The target is phosphoglycerate mutase.

Target sequence: MSKCIMLIRHAEKPHGEDGGVDESGRDDPNSLSVQGWRRAGALVPYFSALAERLHPQVLERPQHILAARPTAMHPSTRPYDTVEGLADRLGVAVDERWSDHDPVDKLAWHLRSLDAPVLVCWRHDDLPKLAKAITTVDEVPENWPSERFDLTWSFRCQAGRWLFQQVPQLLLAGDRLTPVDWPQNRARARQAA

Starting minibinder sequence: MIISNLGGSDDPHDIVDLETGELIGTVPVVLFPKTKEEKEQAYKADDLIIKTVLDYIDRKAKQ

Here is the predicted structure of the unmutated complex.
Amino acid sequence: MSKCIMLIRHAEKPHGEDGGVDESGRDDPNSLSVQGWRRAGALVPYFSALAERLHPQVLERPQHILAARPTAMHPSTRPYDTVEGLADRLGVAVDERWSDHDPVDKLAWHLRSLDAPVLVCWRHDDLPKLAKAITTVDEVPENWPSERFDLTWSFRCQAGRWLFQQVPQLLLAGDRLTPVDWPQNRARARQAA
Amino acid sequence: MIISNLGGSDDPHDIVDLETGELIGTVPVVLFPKTKEEKEQAYKADDLIIKTVLDYIDRKAKQ
């Protein structure tokens, strides 16, 4: 029947005077900012219960969680840090077997093959490529904007087709109500005009 | 639509219905839970958030 793949970016990274901290609050520029830890905390009640009730045809409680593995090129632990608390609450392991060194087509095939809802925490530079590899419909945004940490990209399988939707999280002050603009939305807006 | 300031507001967190402006509830913040006791406190805070929002959704559906 239907399956659910949910993609998020890691939570807020250090910026300006909000330096990175580890889970103990000690300085760590490769982890999350304090704002990022607030988002990581908010994701726990969100994905464990609220998301599927607020968006019942779009989001589901994850049974699998993946986070982009750190590499020498990208040593950041932010993807893991973003979802570790959620994974602990759900009693699922964080799967870090995949990184940006892996072909996106192989990861997408793996994700589509799972017979349960999966949440993937990734880096914004690679999210559009992964999204294109997952969907069998035409269009996803070309970019994930560098200032957005507050979106879920959802893919649901219906009759063999992987349909794309964007869901603003609306978890923290400053989160935006609007998804990323994308070609299908622009085409629909022109037709309505 | 329901917006939640989970983890993002000053302390405590406010939960707000953005369509109506209604304050649905206010819950404590638990950052950096490391010990078993701190994790249990965080889970209780999360459960309160979940209950607060779900009760609100059920209440609105009856109106």
């Amino acid at each position: 029947m239907s399956k659910c793949i949910m993609l998020i970016r890691h939570a807020e990274k250090p910026h300006g005077e909000d330096g990175g901290v580890d889970e103990s609050g000690r300085d760590d520029p490769n982890s999350l900012s304090v704002q990022g830890w607030r988002r990581a905390g908010a994701l726990v009640p969100y994905f464990s219960a609220l998301a599927e009730r607020l968006h019942p045809q779009v989001l589901e409680r994850p049974q699998h969680i993946l986070a982009a593995r750190p590499t020498a090129m990208h040593p950041s632990t932010r993807p893991y840090d973003t979802v570790e608390g959620l994974a602990d609450r759900l009693g699922v392991a964080v799967d870090e077997r995949w990184s940006d060194h892996d072909p996106v087509d192989k990861l997408a095939w793996h994700l589509r093959s799972l017979d349960a809802p999966v949440l993937v925490c990734w880096r914004h530079d690679d999210l559009p490529k992964l999204a294109k590899a997952i969907t069998t419909v035409d269009e996803v945004p070309e970019n994930w904007p560098s200032e957005r940490f507050d979106l879920t990209w959802s893919f649901r399988c219906q009759a063999g087709r992987w349909l794309f939707q964007q869901v603003p999280q609306l978890l923290l002050a400053g989160d935006r109500l609007t998804p990323v603009d994308w070609p299908q939305n622009r085409a629909r807006a022109r037709q309505a005009a | 639509m329901i917006i939640s300031n989970l983890g993002g507001s000053d302390d405590p967190h406010d939960i707000v219905d953005l369509e109506t402006g209604e304050l649905i509830g206010t819950v404590p913040v638990v950052l950096f839970p490391k010990t078993k006791e701190e994790k249990e406190q965080a889970y209780k805070a999360d459960d309160l958030i979940i209950k607060t929002v779900l009760d609100y959704i059920d209440r609105k559906a009856k109106q």

Every structure and effect described here is a computed prediction, and nothing was measured in the lab.

The first mutant combines Ser4Glu, Leu6Tyr, Lys39Met and Val53Leu. In the starting binder, Ser4 and Leu6 pair backbones with target Leu172 and Leu171, Leu6 also meets target Ala42, Lys39 forms a salt bridge with target Asp88, and Val53 touches target Leu50. Predicted affinity falls sharply. The model cannot place this binder reliably, so the contacts offer no explanation, and the start remains the incumbent.

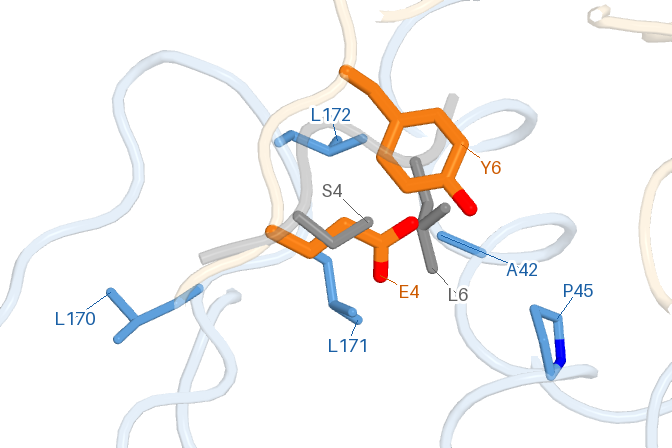
Leu6Tyr and Ser4Glu near target Ala42 and Leu170 to Leu172, with old side chains gray, new ones orange and target residues blue. Only one of the repeated predictions is pictured each time, with dashes for its possible hydrogen bonds; the discussion ignores those that don't recur across predictions.

Asn5Ile changes a first-strand residue that hydrogen-bonds to the backbone of target Ala173. The swap is predicted to boost binding and becomes the incumbent. Ile5 lies against target Tyr46, Leu50 and Leu171 and pairs backbones with target Leu170, while binder Ile3 and Leu6 gain hydrophobic contacts. The strand appears to settle into a new register, probably because a nonpolar side chain suits this leucine-rich patch better than an amide.

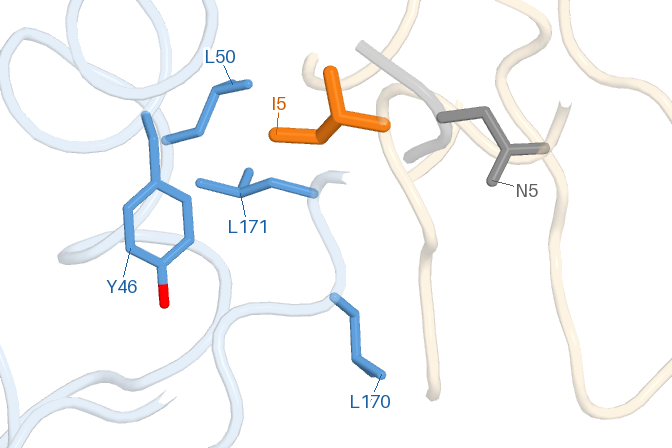
Asn5Ile, with the old binder laid onto the new pose, beside target Tyr46, Leu50, Leu170 and Leu171.

Ile2Pro and Leu31Phe alter two binder loops, where Ile2 touches target Leu177 and Leu31 rests on target Trp37 and Arg38. The mutant is predicted to bind more weakly and is dropped. Pro2 keeps its contact, but Phe31 only grazes its partners, and binder Ile3, Leu6 and Phe32 each lose one. The ring may fit poorly, or proline may disturb the adjoining strand.

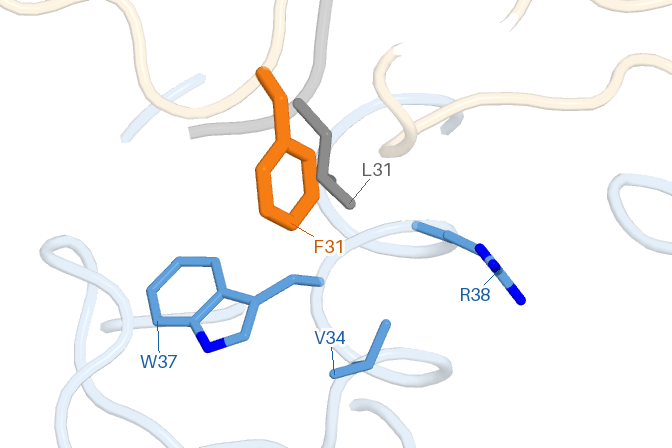
Leu31Phe beside target Val34, Trp37 and Arg38.

Lys34Met replaces a binder loop residue lying against target Ser24. Predicted binding is essentially unchanged, and the incumbent stays. Methionine makes the same contact, which suggests that the lysine's charge matters little. Binder Leu6 loses touch with target Leu171 at no evident cost.

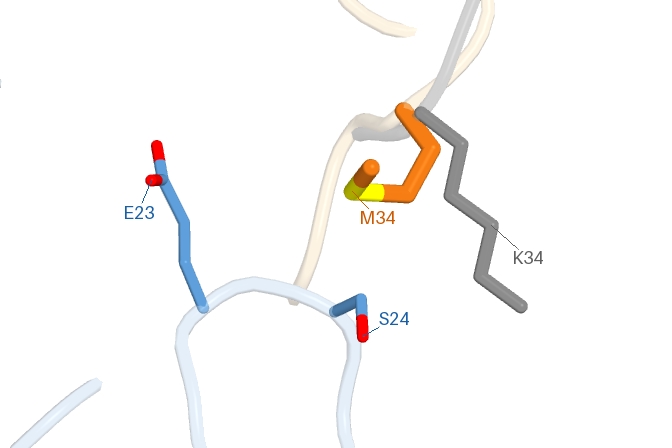
Lys34Met beside target Glu23 and Ser24.

Phe32Val swaps a binder ring that spans target Val21, Glu23, Ser24, Gly25 and Trp37. This is predicted to weaken binding, so Phe32 stays. Valine reaches only Glu23 and Trp37, and is probably too small to cover the broad surface between the target's loop and helix.

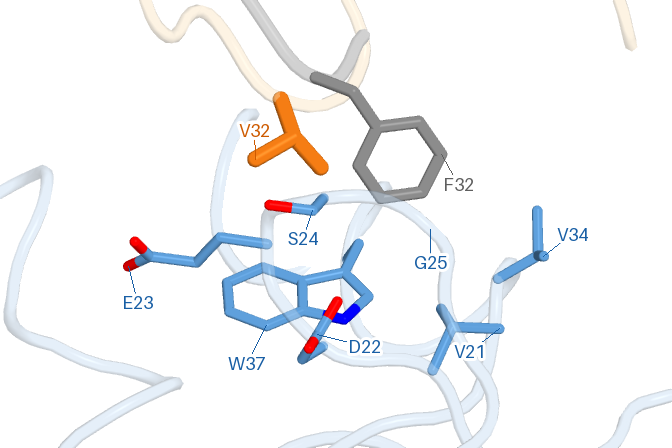
Phe32Val beside target Val21 to Gly25, Val34 and Trp37.

His13Arg comes paired with Lys34Met. His13, on the binder's second strand, has no lasting target contact, and Lys34 touches target Ser24. Predicted affinity rises, and both swaps enter the incumbent. Arg13 hydrogen-bonds to the backbone of target Arg38 and lies against target Ala42, although binder Ile5 and Leu6 give up some contacts. Since Lys34Met alone was neutral, the gain likely comes from arginine, which is long enough to bring a hydrogen-bond donor to the target's helix.

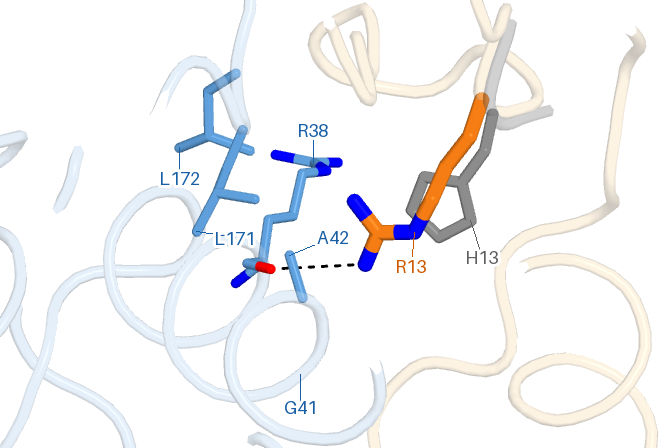
His13Arg beside target Arg38, Gly41, Ala42, Leu171 and Leu172.

The next mutant carries Gly7Ile, Arg13Phe, Ile50Trp and Asp58Glu. Gly7 skims target Leu171 to Ala173, and Arg13 holds target Arg38 and Ala42. On the binder's helix, Ile50 sits against target Pro45, Ala49 and Leu50, and Asp58 pairs with target Arg53. The set is predicted to diminish binding greatly and is discarded. No trustworthy complex emerges. Phenylalanine cannot supply arginine's side-chain hydrogen bond, and added bulk may crowd the interface, but neither cause is isolated.

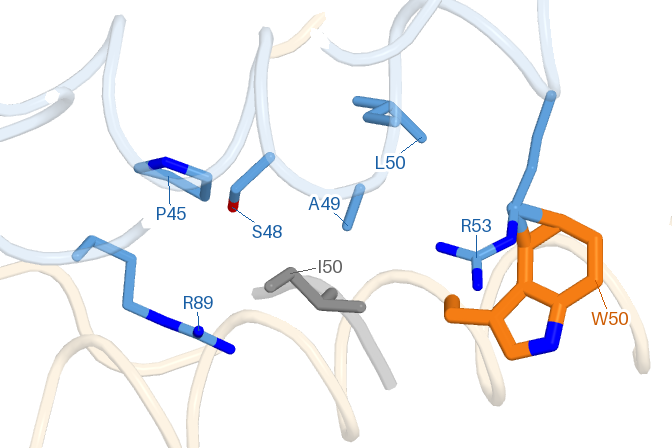
Ile50Trp beside target Pro45, Ala49, Leu50 and Arg53.

Phe32Leu, Asp46Asn, Asp47His and Ile50Val come together. Binder Phe32 covers the target's loop and Trp37, Asp46 touches target Pro45, Asp47 forms a salt bridge with target Arg89, and Ile50 meets target Pro45, Ala49 and Leu50. Predicted affinity drops steeply, leaving the incumbent in place. Asn46 and Val50 keep their contacts, but Leu32 shrinks to the footprint valine had, His47 loses the salt bridge, and binder Arg13 loses its hydrogen bond. These losses plausibly add up.

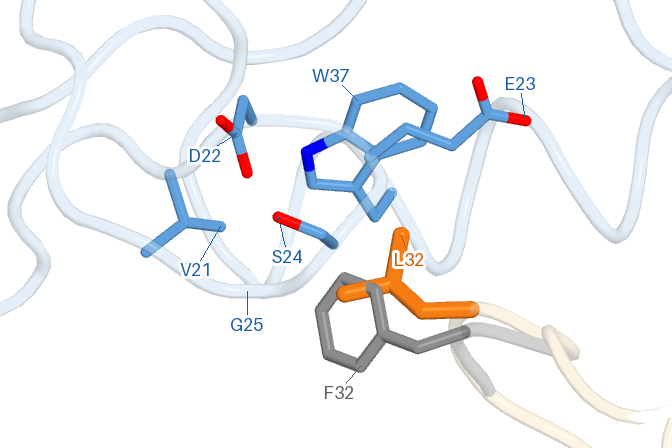
Phe32Leu beside target Val21 to Gly25 and Trp37.

Another mutant combines Asp10Glu, Arg13His, Leu18Phe and Ile50Met. Binder Asp10 and Arg13 both engage target Arg38, through a salt bridge and a hydrogen bond to its backbone. Leu18 brushes target Leu170 and Leu177, and Ile50 occupies its site by target Pro45. The mutant is predicted to bind more weakly and is set aside. Phe18 settles against Leu177 and Met50 retains isoleucine's partners, but Glu10 and His13 have no stable contacts. Releasing both holds on Arg38 is the likeliest cost.

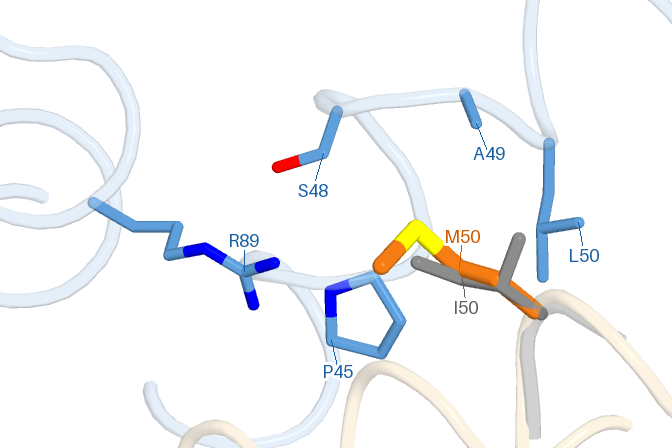
Ile50Met beside target Pro45, Ala49 and Leu50.

Ile50Val and Ile57Met alter the binder's helix, where Ile50 meets target Pro45, Ala49 and Leu50, and Ile57 meets target Arg53 and Leu54. Predicted affinity holds level, and neither is adopted. Val50 preserves its contacts, Met57 keeps only Leu54, and binder Asp58 loses its salt bridge to Arg53. Valine therefore seems an adequate substitute, and that bridge may be dispensable.

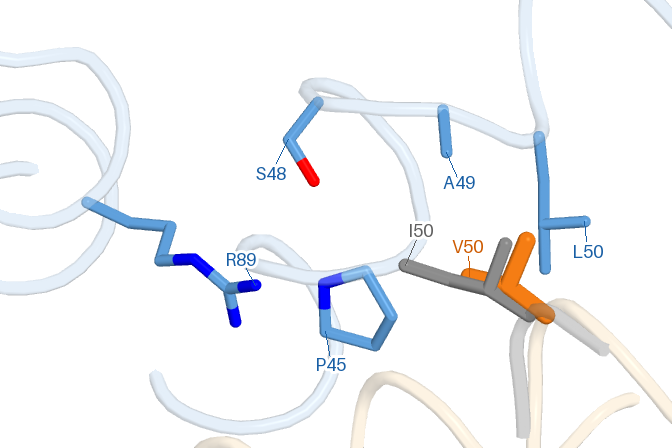
Ile50Val beside target Pro45, Ala49 and Leu50.

Ile5Met is joined by Asp46Ser. Binder Ile5 pairs backbones with target Leu170 and touches target Leu171, while Asp46 lies on target Pro45. The pair is predicted to weaken binding severely and is dropped. Both new residues keep those contacts, yet binder Arg13 lets go of target Arg38 and Ala42, and binder Lys39 gains a salt bridge to target Asp88. This suggests a shifted binder, though either swap could be responsible.

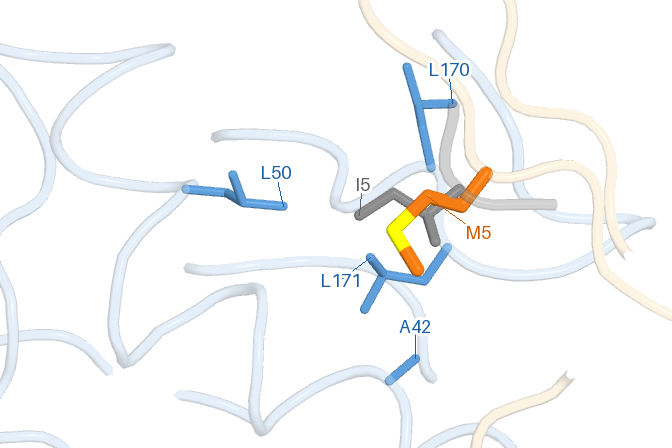
Ile5Met beside target Ala42, Leu50, Leu170 and Leu171.

Ile50Leu rearranges the binder side chain that meets target Pro45, Ala49 and Leu50 without changing its size. It is predicted to bind far more weakly, so isoleucine stays. The leucine retains only Ala49, and further along the helix binder Leu54 and Ile57 lose target Leu50 and Leu54, respectively. Shape appears decisive: isoleucine and valine branch next to the backbone, whereas leucine branches one carbon further out and may unseat the helix.

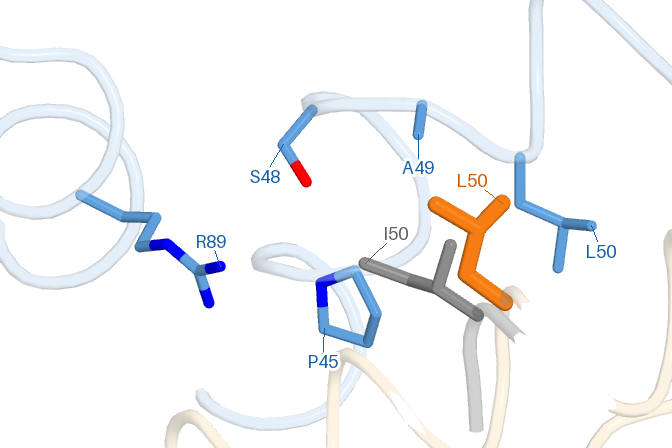
Ile50Leu beside target Pro45, Ala49 and Leu50.

Ser4Ala, Ile5Val, Ser9Arg and Tyr43Lys follow. Binder Ser4 grazes target Leu170, Ile5 engages target Leu170 and Leu171, Ser9's backbone hydrogen-bonds to target Arg38, and Tyr43 hydrogen-bonds to target Asp88. Predicted binding hardly moves, and the incumbent stands. Val5 keeps the backbone pairing but loses Leu171, Lys43 has no lasting partner, and Arg9 adds contacts with target Val34 and Arg38. Gains and losses may cancel, or each may be minor.

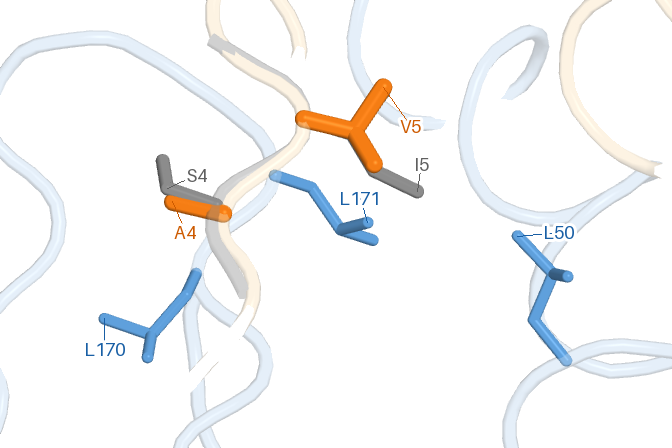
Ile5Val and Ser4Ala beside target Leu50, Leu170 and Leu171.

The next swaps are Ile3Trp, Leu6Trp, Leu31Gln and Ile50Trp. Binder Ile3 touches target Leu54, Leu6 skims target Leu171 to Ala173, Leu31 rests on target Trp37 and Arg38, and Ile50 sits by target Pro45. Predicted affinity plunges, and the mutant is discarded. Its placement is too uncertain to interpret, though the tryptophans may overfill sites that held smaller side chains.

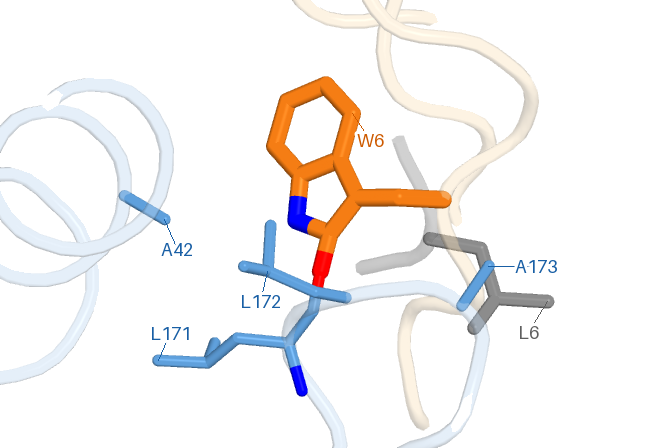
Leu6Trp beside target Ala42, Leu171, Leu172 and Ala173.

Pro12Ser, Gly25Ala, Tyr43Arg and Ala61Ser arrive together. Of these binder residues, only Tyr43 has a lasting contact, its hydrogen bond to target Asp88. The mutant is predicted to strengthen binding and becomes the incumbent. Arg43 merely brushes target Arg89, the other new residues stay off the target, and binder Ser4 gains contact with target Leu170. These contacts do not explain the gain, which might arise within the binder's own fold.

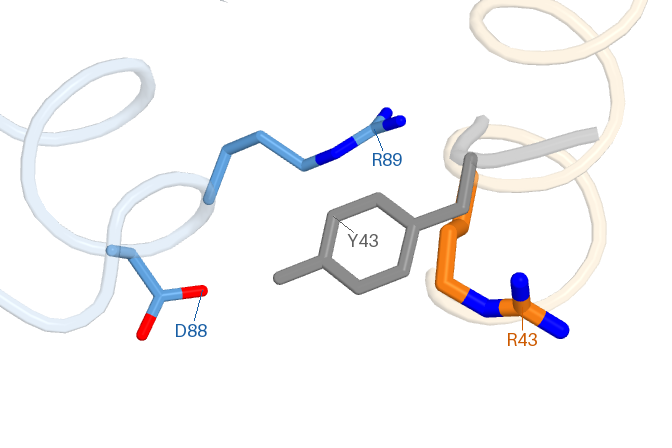
Tyr43Arg beside target Asp88 and Arg89.

Ile3Met, Ile5Leu, Ile49Tyr and Ile50Val each replace a binder isoleucine. Ile3 touches target Leu54, Ile5 engages target Leu170 and Leu171, and Ile49 and Ile50 share target Pro45, with Ile50 also on target Ala49 and Leu50. Predicted affinity is about the same, so none is kept. All those contacts survive and Tyr49 adds target Leu50, but binder Ser4 and Gly7 lose hydrogen bonds to the target's backbone. Extra packing may offset looser strand pairing.

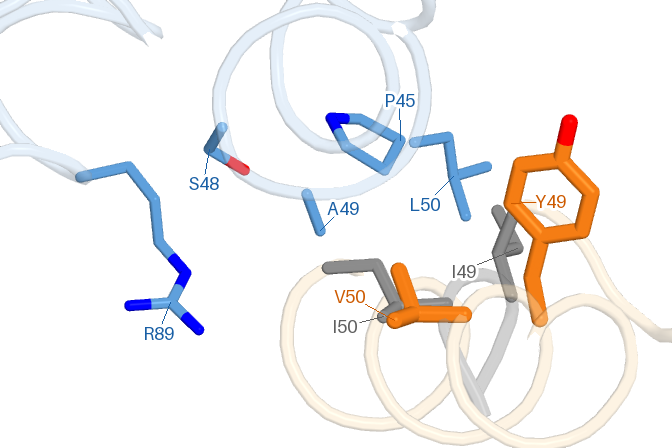
Ile50Val and Ile49Tyr beside target Pro45, Ala49 and Leu50.

Leu31Tyr and Ile50Trp change the binder residues facing target Trp37 and Arg38 and target Pro45, Ala49 and Leu50, respectively. They are predicted to diminish binding drastically and are dropped. As with every mutant carrying Trp50, no dependable arrangement is found. This points to crowding at that position, although tryptophan is never tried there alone.

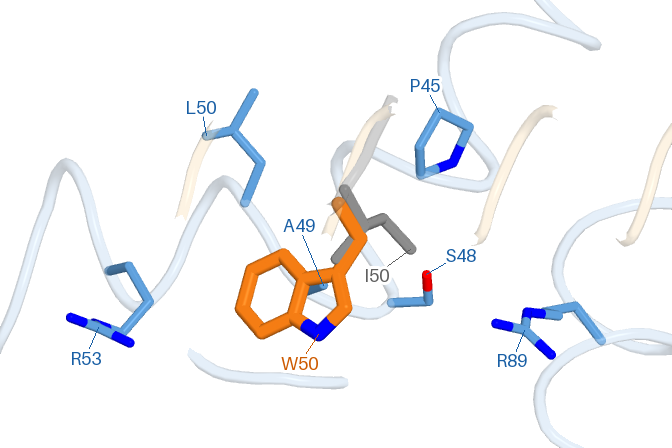
Ile50Trp beside target Pro45, Ala49, Leu50 and Arg53.

Ile5Trp accompanies Leu31Val. Binder Ile5 pairs with target Leu170 and touches target Leu171, and Leu31 rests on target Trp37 and Arg38. Predicted affinity falls, and the incumbent remains. Val31 keeps both partners, whereas Trp5 loses the backbone pairing and binder Leu6 loses target Leu172. The large ring probably pushes the strand away.

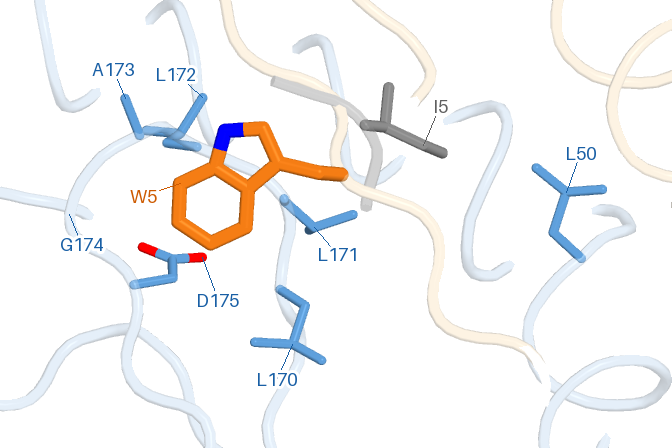
Ile5Trp beside target Leu50 and Leu170 to Asp175.

The best design carries Asn5Ile, Pro12Ser, His13Arg, Gly25Ala, Lys34Met, Tyr43Arg and Ala61Ser. It is predicted to bind far more tightly than the start, with a confidently modelled interface.

Final sequence: MIISILGGSDDSRDIVDLETGELIATVPVVLFPMTKEEKEQARKADDLIIKTVLDYIDRKSKQ

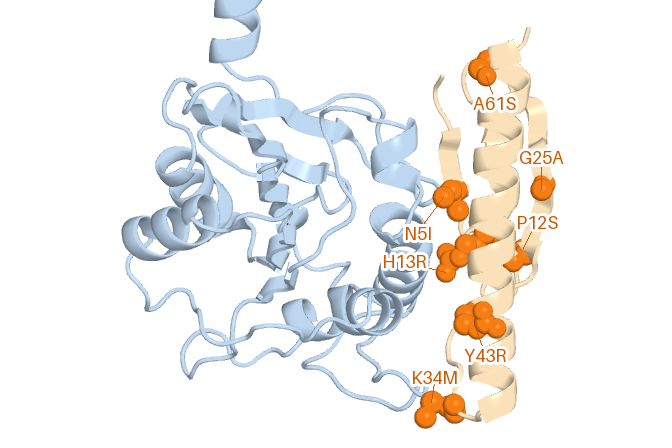
The final complex, with the target pale blue, the binder pale orange and side chains that differ from the start as orange spheres.

The predictions favor a binder strand that pairs with the backbone of target Leu170 and Leu171, with a medium-sized aliphatic residue at binder position 5. Isoleucine beats asparagine there, and valine and leucine appear tolerated. Around target Arg38, they favor binder Arg13 reaching the backbone, Asp10 supplying a salt bridge and a modest nonpolar residue at 31. Binder position 32 prefers phenylalanine's broad ring across target Trp37 and the neighboring loop.

On the binder's helix, the predictions favor isoleucine or valine at 50, against target Pro45, Ala49 and Leu50. Keeping binder Asp46 and the salt bridge from Asp47 to target Arg89 looks prudent, though neither is tested alone, while binder positions 34 and 43 seem permissive. The clearest things to avoid are leucine at 50 and a small side chain at 32. Evidence from combined swaps also weighs against removing Arg13 and against placing bulky aromatics at 5, 6, 31 or 50.